# Redesigning an antibody Fv against a PqqD family protein

A phenylalanine in a glycine-rich loop is the most distinctive residue of this site on a PqqD family protein from an Oscillospiraceae bacterium. Strands and helices flank the loop, and the sequence shown may be only one domain of the protein. All structures and binding effects described here were computed, and none was measured.

Target sequence: MKLKYNFVMNKVADKTVAVAVGDDLANFGGFIKMNDTGAFIFGLLKKDITKEEIINAVMNEYEGVTKPEAEASVSEFLDQLKQSDVIE

Starting Fv: VH: QVQLQQPGTDLVKPGASVKLSCKASGYTKKFIQFHWVKQRPGQGLEWIGNIDTLFGDPNQNEKFKNKATLTVDKSSSTAYMHLSSLTSEDSAVYYCAILIGQVLYWGQGTTLTVSS VL: DIVMTQSQKFMSTSVGDRVSVTCKASQNVNNRVAWYQQKPGQSPKALIYSASNRASGVPDRFTGSGSGTDFTLTISDVQSEDLTEYFCEQLYSLSSTFGGGTKLEIK

Co-folded model of the target and the binder:
């Protein structure tokens, strides 16, 4: 799975903002604001990656996160992106 | 073709609250970023805030932080703005708009009149 | 907040003329500026996005230019229907802002 559009990501205060670039700018309305965890997962989706790889990456990045917690958080985030047709 | 449906008018008393709606139709994308804009009679455009259907986390003009609450219903592609503690200063046209590319496409607006 | 200043509230012009409406940002907004036309009693309509690109269906007599802090909407061969109000908007920050508007009127 990966992002449908090409995004540039910038930190704005305590949030990260993703904006579509190139030809996708005309086809994707607006910007996506997300917290640090969301930005981490979103960045991994710039290339083709599996859900299990994302879960492992979250567990390596964030100390004290259990596998069930990472699975739940990643699943919810990916479901939101799928519902908004942002990932393949 | 994109269409934004807003109620045309609302008349309310001072101190009351109102919930304004904006339904997007004819837009094929699931990601929708709604914007709300205030225009008082004979005045310019004042941005209130935005909210998207992905995370529903609003960005708001600080001036409206205690006046307006933005929500979205993802399943119906409908945005809502709740205005509280209404005064005559809140009498205005309230536009919703959606961001497509890098420009807003506007609804027809709701004319809110706050009168005793 | 980023302040968008349209220094002339009113401009006089004639049908067939060329007129330029200006907008100045209080800080760099790159090319993240849009222009809107608003006729009396109507909602704003998109004219220009990303400083210089015409929105769909906008006549080519409307052109946008500028980047950074100084932006211009130019109307060549002004038509009678163009004698209305124009707003700039910055879409650079999370908190968008509009210019105060410029009304074009018959000379």
């Amino acid at each position: 799975m990966k992002l449908k559009y090409n995004f540039v990501m910038n930190k704005v205060a305590d949030k990260t903002v993703a904006v579509a670039v190139g030809d996708d700018l005309a086809n994707f309305g607006g910007f996506i604001k997300m917290n640090d965890t969301g930005a981490f997962i979103f960045g991994l989706l710039k290339k083709d990656i599996t859900k299990e790889e994302i879960i492992n990456a979250v567990m390596n990045e964030y100390e004290g996160v259990t596998k069930p917690e990472a699975e739940a958080s990643v699943s919810e985030f990916l479901d939101q992106l799928k519902q908004s047709d942002v990932i393949e | 073709q994109v269409q934004l449906q807003q109620p045309g008018t609302d008349l309310v008393k001072p101190g009351a609250s109102v919930k304004l709606s904006c339904k997007a139709s004819g837009y094929t994308k699931k990601f929708i970023q709604f914007h709300w804009v205030k225009q008082r009679p004979g005045q310019g455009l004042e941005w209130i805030g935005n909210i998207d259907t992905l995370f529903g986390d609003p960005n708001q003009n600080e001036k409206f932080k205690n006046k307006a609450t933005l929500t979205v219903d993802k399943s119906s592609s409908t945005a809502y703005m709740h205005l509280s503690s209404l005064t005559s200063e809140d009498s205005a046209v309230y536009y919703c708009a959606i961001l497509i590319g890098q420009v807003l496409y506007w609804g027809q607006g709701t004319t809110l009149t706050v009168s005793s | 907040d980023i302040v968008m200043t349209q220094s002339q509230k009113f401009m006089s012009t004639s049908v067939g003329d060329r007129v330029s409406v200006t907008c100045k940002a209080s800080q760099n907004v790159n090319n993240r500026v849009a222009w809107y036309q608003q006729k009396p009693g109507q909602s704003p309509k998109a004219l220009i996005y990303s400083a210089s690109n015409r929105a769909s269906g906008v006549p080519d007599r409307f052109t946008g230019s500028g980047s950074g802090t100084d932006f211009t909407l130019t109307i060549s061969d002004v038509q009678s229907e163009d004698l209305t109000e124009y707003f700039c908007e910055q879409l650079y920050s999370l908190s968008s802002t509009f210019g105060g508007g410029t009304k074009l009127e018959i000379k």

HC and LC denote the antibody's heavy and light chains, each numbered sequentially rather than by an antibody scheme. In the starting model, CDR-H1 met the target's loop, CDR-H2 lay against target Ile32, Lys33 and the helix bearing Phe77 to Ser84, and CDR-L3 reached target Val12 and Phe31. Each step was made on the best design so far and compared with it.

## Step 1: HC Gly101→Asp

In summary, this substitution was predicted to be a large setback. HC Gly101, in CDR-H3, had only grazed target Leu25, Phe28, Gly29 and Gly30. With aspartate, no complex could be modelled reliably. A side chain may have crowded this close approach to the loop, where no positive residue was on hand to offset its charge. Glycine stayed.

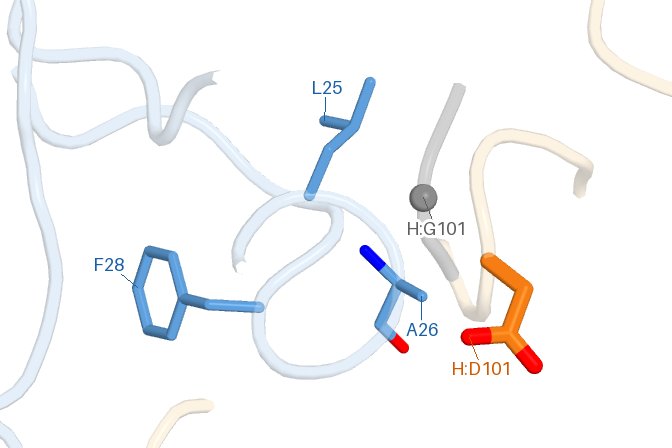
HC Gly101→Asp near target Leu25, Ala26 and Phe28, with the old side chain gray, the new one orange and target residues blue, as in every close-up. The close-ups each come from a single predicted structure, whose polar contacts are dashed; the description keeps to bonds found in a majority of the models.

## Step 2: HC Gln33→Leu, Asp52→Glu and Leu54→Thr

This variant was predicted to be a stronger binder than the starting design. In CDR-H1, HC Leu33 gave up the glutamine's hydrogen bond to the backbone of target Phe31 but still packed against that residue. In CDR-H2, the longer HC Glu52 rested on the same phenylalanine, which aspartate had scarcely reached. HC Thr54 lost the leucine's contacts with target Gln80 and Leu81, kept Ile32 and Ser84, and added a hydrogen bond to Ser84.

Nearby, HC Asn50 gained target Phe31 and HC Phe55 gained target Met34 and Leu81, although contacts with target Gly30, Ile32 and Lys33 lapsed elsewhere. Fuller enclosure of the aromatic ring may have helped, but no single substitution could be credited. All three were carried forward.

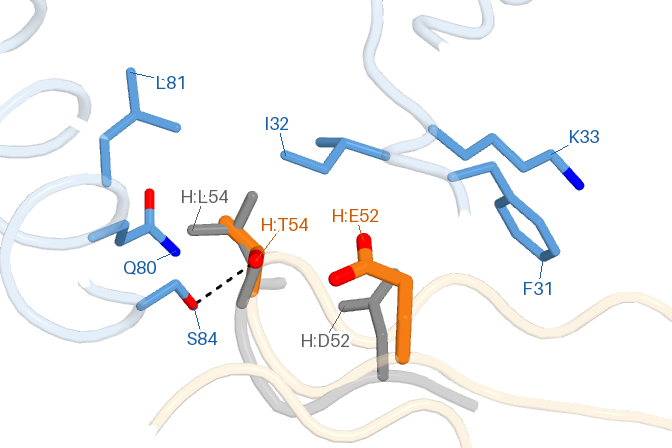
HC Leu54→Thr and Asp52→Glu with target Phe31, Ile32, Lys33, Gln80, Leu81 and Ser84.

## Step 3: HC Phe31→Ala

The expected effect on affinity was strongly detrimental. The antibody's own Phe31, in CDR-H1, had packed against target Phe28 and Ser84, spanning loop and helix. The alanine variant had no dependable binding pose, probably because a methyl group could not fill the space left by the ring. The phenylalanine was retained.

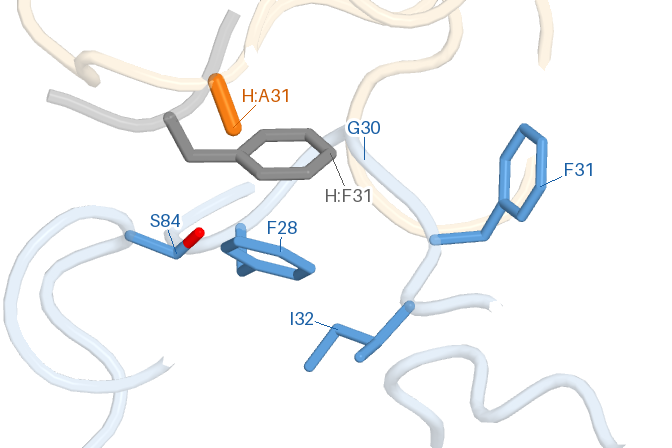
HC Phe31→Ala with target Phe28, Gly30, Phe31, Ile32 and Ser84.

## Step 4: HC Phe31→Leu, Thr54→Asn and Gly101→Tyr

Together these amounted to a large predicted setback, and the placement of the Fv became uncertain. Leucine removed the aromatic ring that had met target Phe28, asparagine replaced the threonine bonded to target Ser84, and tyrosine added bulk where glycine had skirted target Ala26 and Gly29. Any of these could have been responsible, and none was kept.

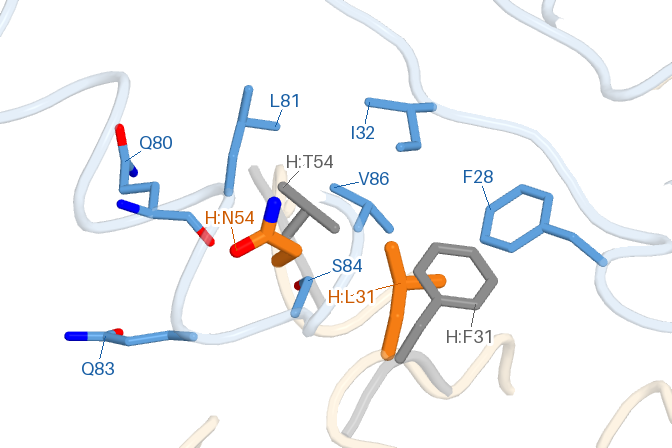
HC Thr54→Asn and Phe31→Leu, laid onto the earlier design's pose, with target Phe28, Ile32, Gln80, Leu81, Gln83, Ser84 and Val86.

## Step 5: HC Glu52→Trp, HC Asn59→Ser and LC Leu94→Ser

The variant was modelled as a much weaker binder than the best design so far and was set aside. HC Glu52 had packed on target Phe31, HC Asn59 had hydrogen-bonded to target Lys33, and LC Leu94 had covered target Val17 and Phe31. No trustworthy pose remained. Tryptophan may have been too large, or the serines too short to reach these partners.

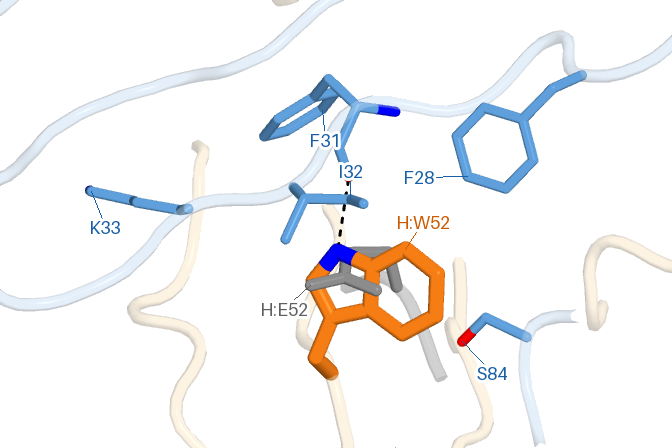
HC Glu52→Trp with target Phe28, Phe31, Ile32, Lys33 and Ser84.

## Step 6: LC Arg32→Asp

The computed effect on affinity was severely detrimental. LC Arg32, in CDR-L1, had hydrogen-bonded to the backbone of target Gly29, and the aspartate variant could not be placed with confidence. Arginine is a long donor suited to reaching a backbone carbonyl, whereas aspartate is short and normally accepts hydrogen bonds. That mismatch plausibly explained the loss, and arginine stayed.

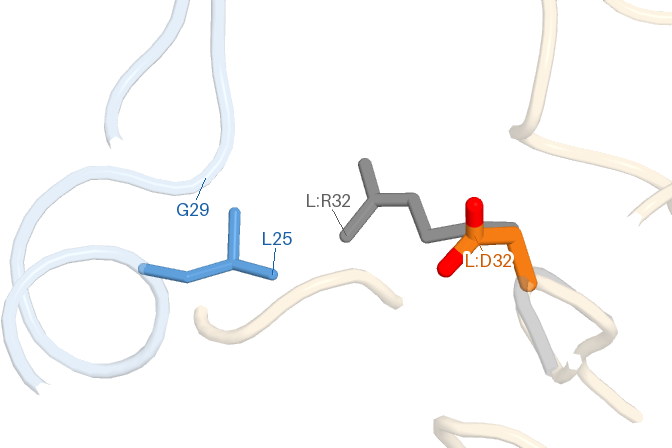
LC Arg32→Asp, laid onto the earlier design's pose, beside target Leu25 and Gly29.

## Step 7: HC Thr53→Lys and LC Arg32→Tyr

This pair was another large predicted setback, with no reliable complex, and was discarded. HC Thr53 had only brushed target Ser84, so lysine brought length and charge to a marginal contact. Tyrosine can donate a hydrogen bond, but its rigid ring may not have reproduced the approach of LC Arg32 to target Gly29. The two effects could not be separated.

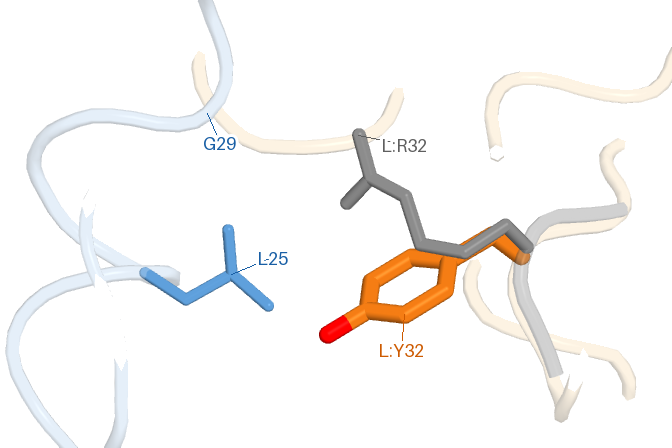
LC Arg32→Tyr, superposed on the earlier design's pose, beside target Leu25 and Gly29.

## Step 8: HC Thr54→Leu and Val103→Leu

The variant was predicted to bind more weakly than the best design so far. Restoring HC Leu54 recovered packing on target Gln80 and Leu81 but removed the hydrogen bond to Ser84, and HC Phe55 lost its contact with target Leu81. HC position 103, in CDR-H3, made no lasting target contact with either side chain.

New interactions elsewhere, including hydrogen bonds from HC Lys74 to target Ser84 and HC Gly101 to target Gly29, did not compensate. The smaller threonine may have left more room for its aromatic neighbour, though an indirect effect of HC Leu103 remained possible. Neither substitution was adopted.

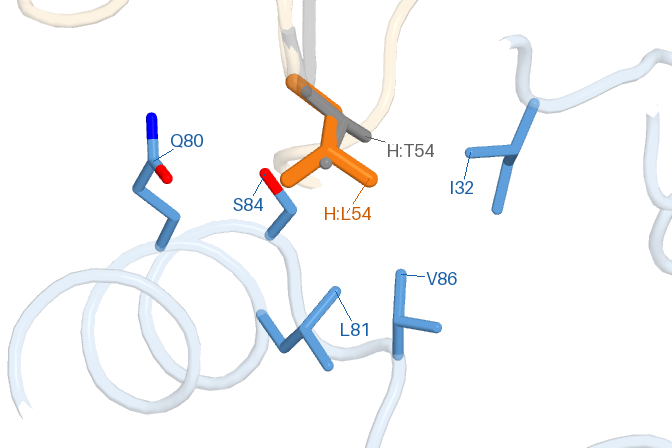
HC Thr54→Leu with target Ile32, Gln80, Leu81, Ser84 and Val86.

## Step 9: HC Asp57→Tyr

The expected effect on affinity was beneficial. HC Asp57, in CDR-H2, had formed salt bridges with target Lys15 and Lys33. Tyrosine gave these up and instead packed against both lysines and target Met34. HC Glu52 also gained packing on target Ile32 and a hydrogen bond to the backbone of Lys33, while HC Asn59 reached target Phe31. CDR-H1 lost contacts with target Asn27 and Ser84.

Lysine carries a long hydrocarbon stem beneath its charge, and exposed salt bridges often yield little because water competes for both partners. Covering those stems with a ring may therefore have been worth more than pairing the charges. HC Tyr57 joined the best design so far.

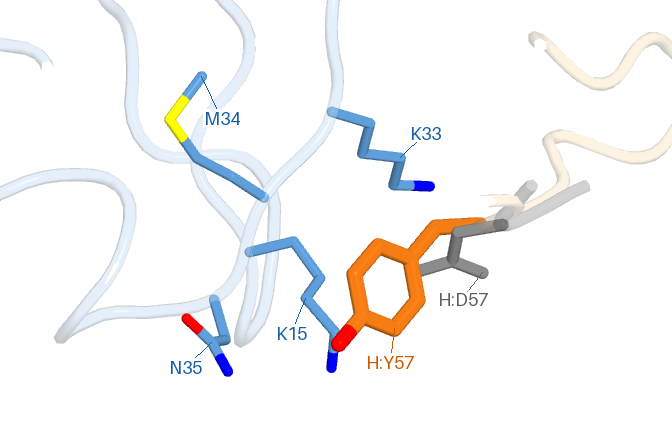
HC Asp57→Tyr with target Lys15, Lys33, Met34 and Asn35.

## Step 10: HC Lys30→Phe, Tyr57→Asp and Gln102→Tyr

The net result was a large predicted setback. HC Lys30 had packed on target Gln83, and HC Gln102 had lightly touched target Leu25 and Ala26. With rings at both positions and the favoured HC Tyr57 removed, no convincing pose emerged. Aspartate had supported a pose earlier, so the reversion alone seemed an insufficient explanation. The set was dropped.

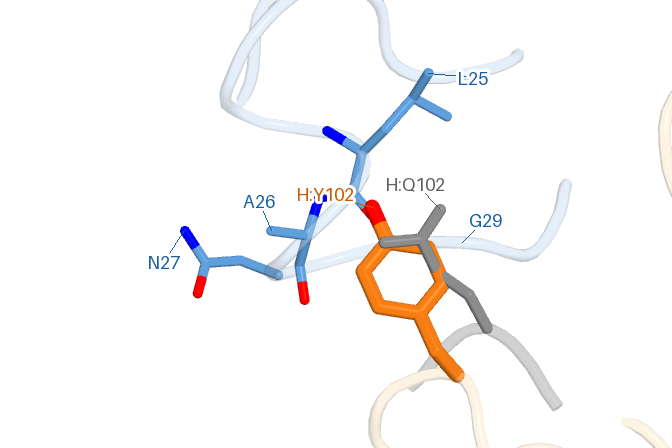
HC Gln102→Tyr, laid onto the earlier design's pose, with target Leu25, Ala26, Asn27 and Gly29.

## Step 11: HC Phe55→Leu

This variant was computed to be a far weaker binder. HC Phe55, in CDR-H2, had nestled among target Ile32, Met34, Phe77, Gln80 and Leu81, a largely hydrophobic patch between strand and helix. Leucine preserved the nonpolar character, yet the pose became unreliable. The patch apparently required the size or flat shape of the ring, which was retained.

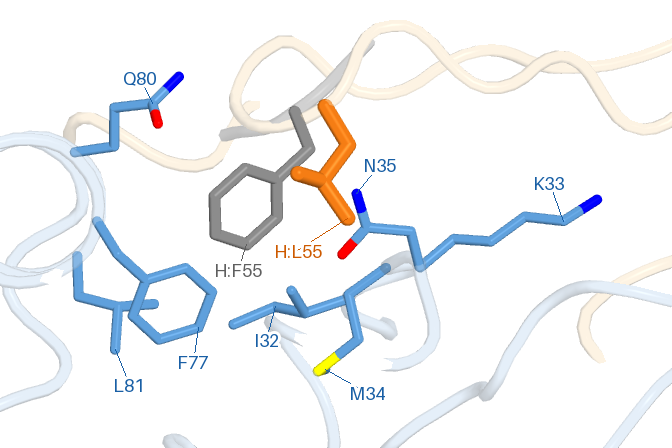
HC Phe55→Leu, superposed on the earlier design's pose, with target Ile32, Lys33, Met34, Asn35, Phe77, Gln80 and Leu81.

## Step 12: HC Tyr57→Phe and Gly101→Thr

The predicted effect on affinity was strongly detrimental, and the model gave no firm pose. Phenylalanine preserved the ring that had covered target Lys15, Lys33 and Met34, removing only its hydroxyl. Threonine put a branched side chain where glycine had grazed target Gly29. Step 1 made position 101 the likelier cause, without clearing the phenylalanine. Neither was kept.

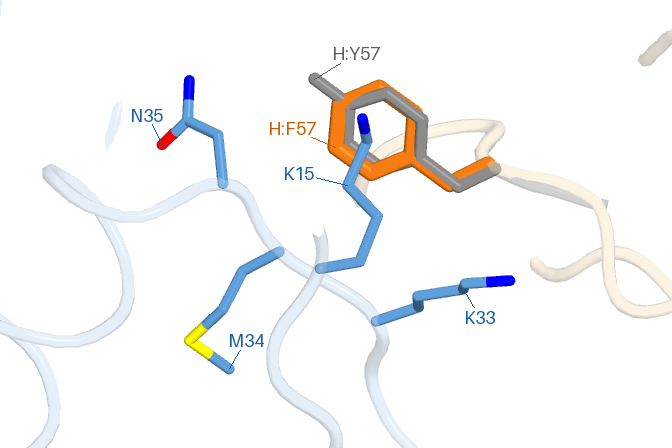
HC Tyr57→Phe with target Lys15, Lys33, Met34 and Asn35.

## Step 13: HC Phe55→Leu, HC Asn59→Trp and LC Arg32→Lys

This combination was a large computed setback and was abandoned. HC Leu55 had already unsettled the complex by itself and could have done so again. The uncertain pose therefore said little about whether tryptophan could replace HC Asn59 against target Phe31 and Lys33, or whether lysine could preserve the bond from LC Arg32 to target Gly29.

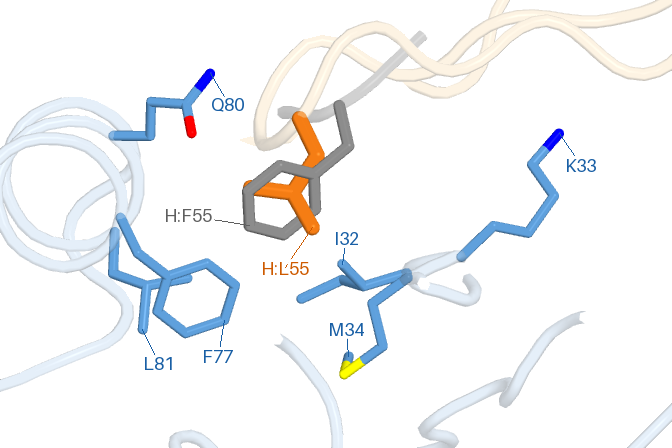
HC Phe55→Leu with target Ile32, Lys33, Met34, Phe77, Gln80 and Leu81.

## Step 14: HC Leu33→Glu, Thr54→Leu and Tyr57→Asp

The variant was expected to be a weaker binder than the best design so far. HC Glu33 exchanged packing on target Phe31 for a hydrogen bond to its backbone. HC Leu54 again traded the bond to target Ser84 for wider helix contact, and HC Asp57 restored the salt bridges to target Lys15 and Lys33 while losing Met34.

CDR-H1 regained some contacts, but HC Phe31 and Asn50 both lost their packing on target Phe31. The added polar interactions seemingly did not repay the lost cover of nonpolar surface, although the blame could not be divided. All three were rejected.

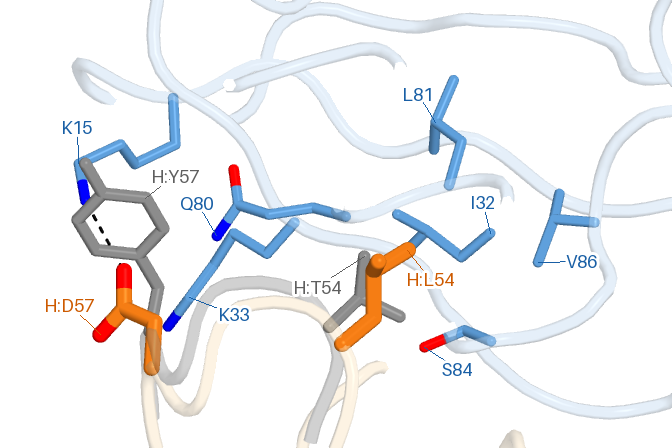
HC Thr54→Leu and Tyr57→Asp with target Lys15, Ile32, Lys33, Gln80, Leu81, Ser84 and Val86.

## Step 15: HC Tyr57→Trp and Leu99→Tyr

The modelled effect on affinity was severely detrimental, with no credible pose. Both substitutions enlarged residues already in contact, HC Tyr57 with target Lys15, Lys33 and Met34, and HC Leu99 of CDR-H3 with target Gly29. Crowding at either site was plausible, and neither was carried forward.

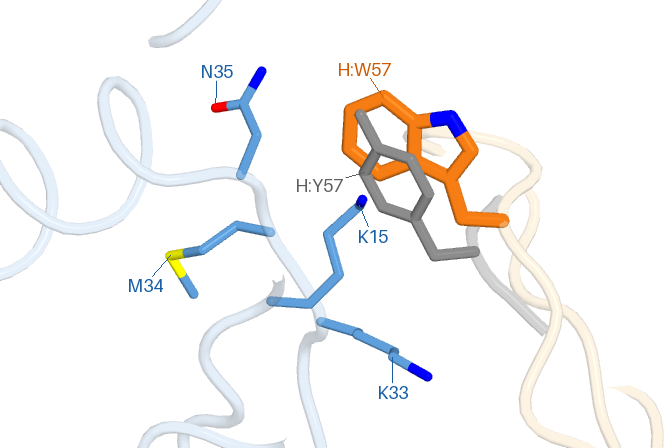
HC Tyr57→Trp, laid onto the earlier design's pose, with target Lys15, Lys33, Met34 and Asn35.

## Step 16: LC Ser93→Thr and Leu94→His

In summary, this CDR-L3 pair was a predicted improvement. LC Ser93 had made no persistent contact, whereas threonine lightly touched target Val19 and Phe31. LC His94 kept the leucine's packing on target Val17 and Phe31 and extended it to Val12. Elsewhere, HC Thr54, Asn59 and Gln102 gained packing on target Gln80, Lys33 and Leu25, respectively. The flat imidazole and extra methyl group may have fitted the valine-rich strand surface better, but their contributions were not separated. Both were kept.

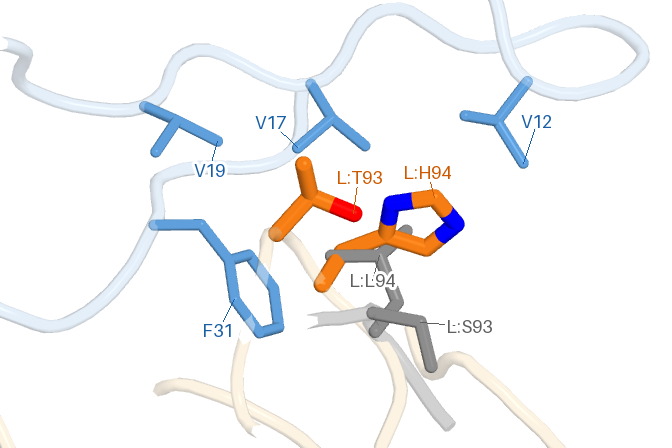
LC Leu94→His and Ser93→Thr with target Val12, Val17, Val19 and Phe31.

## The resulting design

The variant from step 16 was the best overall. It carried HC Leu33, Glu52, Thr54 and Tyr57 with LC Thr93 and His94. Its interface was modelled with confidence, and it was predicted to bind far better than the starting Fv.

Final Fv: VH: QVQLQQPGTDLVKPGASVKLSCKASGYTKKFILFHWVKQRPGQGLEWIGNIETTFGYPNQNEKFKNKATLTVDKSSSTAYMHLSSLTSEDSAVYYCAILIGQVLYWGQGTTLTVSS VL: DIVMTQSQKFMSTSVGDRVSVTCKASQNVNNRVAWYQQKPGQSPKALIYSASNRASGVPDRFTGSGSGTDFTLTISDVQSEDLTEYFCEQLYTHSSTFGGGTKLEIK

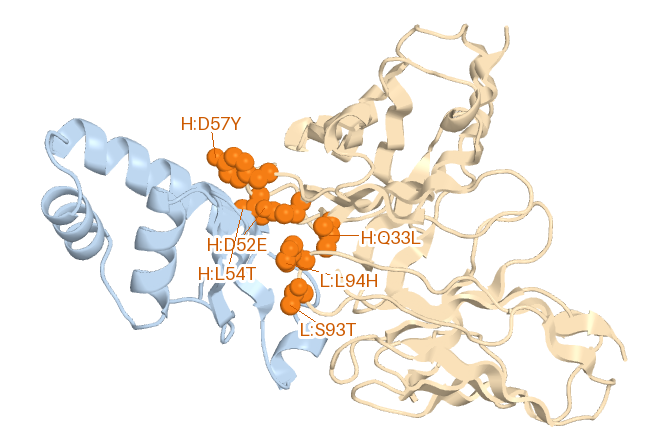
The whole final complex, with the target pale blue, the binder pale orange and side chains that differ from the start as orange spheres.

## What this target wants from a binder

The predictions favoured surrounding target Phe31 with packing side chains, here HC Phe31, Leu33, Asn50 and Glu52 and LC His94. Single substitutions gave the clearest support for aromatic residues: HC Phe31 against target Phe28, HC Phe55 in the patch formed by target Ile32, Met34, Phe77 and Leu81, and HC Tyr57 across target Lys15 and Lys33. They also supported a long donor, LC Arg32, directed at the backbone of target Gly29.

Evidence from combined substitutions favoured a small hydroxyl-bearing residue at HC 54 beside target Ser84, and threonine and histidine at LC 93 and 94 by the strand valines. HC Glu52, Pro58 and Asn59 supplied hydrogen bonds to target Lys33, though their individual worth was not established.

The models argued against shrinking HC Phe31 or Phe55, reversing the charge at LC 32, or choosing aspartate at HC 57 merely because lysines lay opposite. Every variant that replaced HC Gly101 was also predicted to bind far worse, suggesting that this approach to the target's loop was best left without a side chain.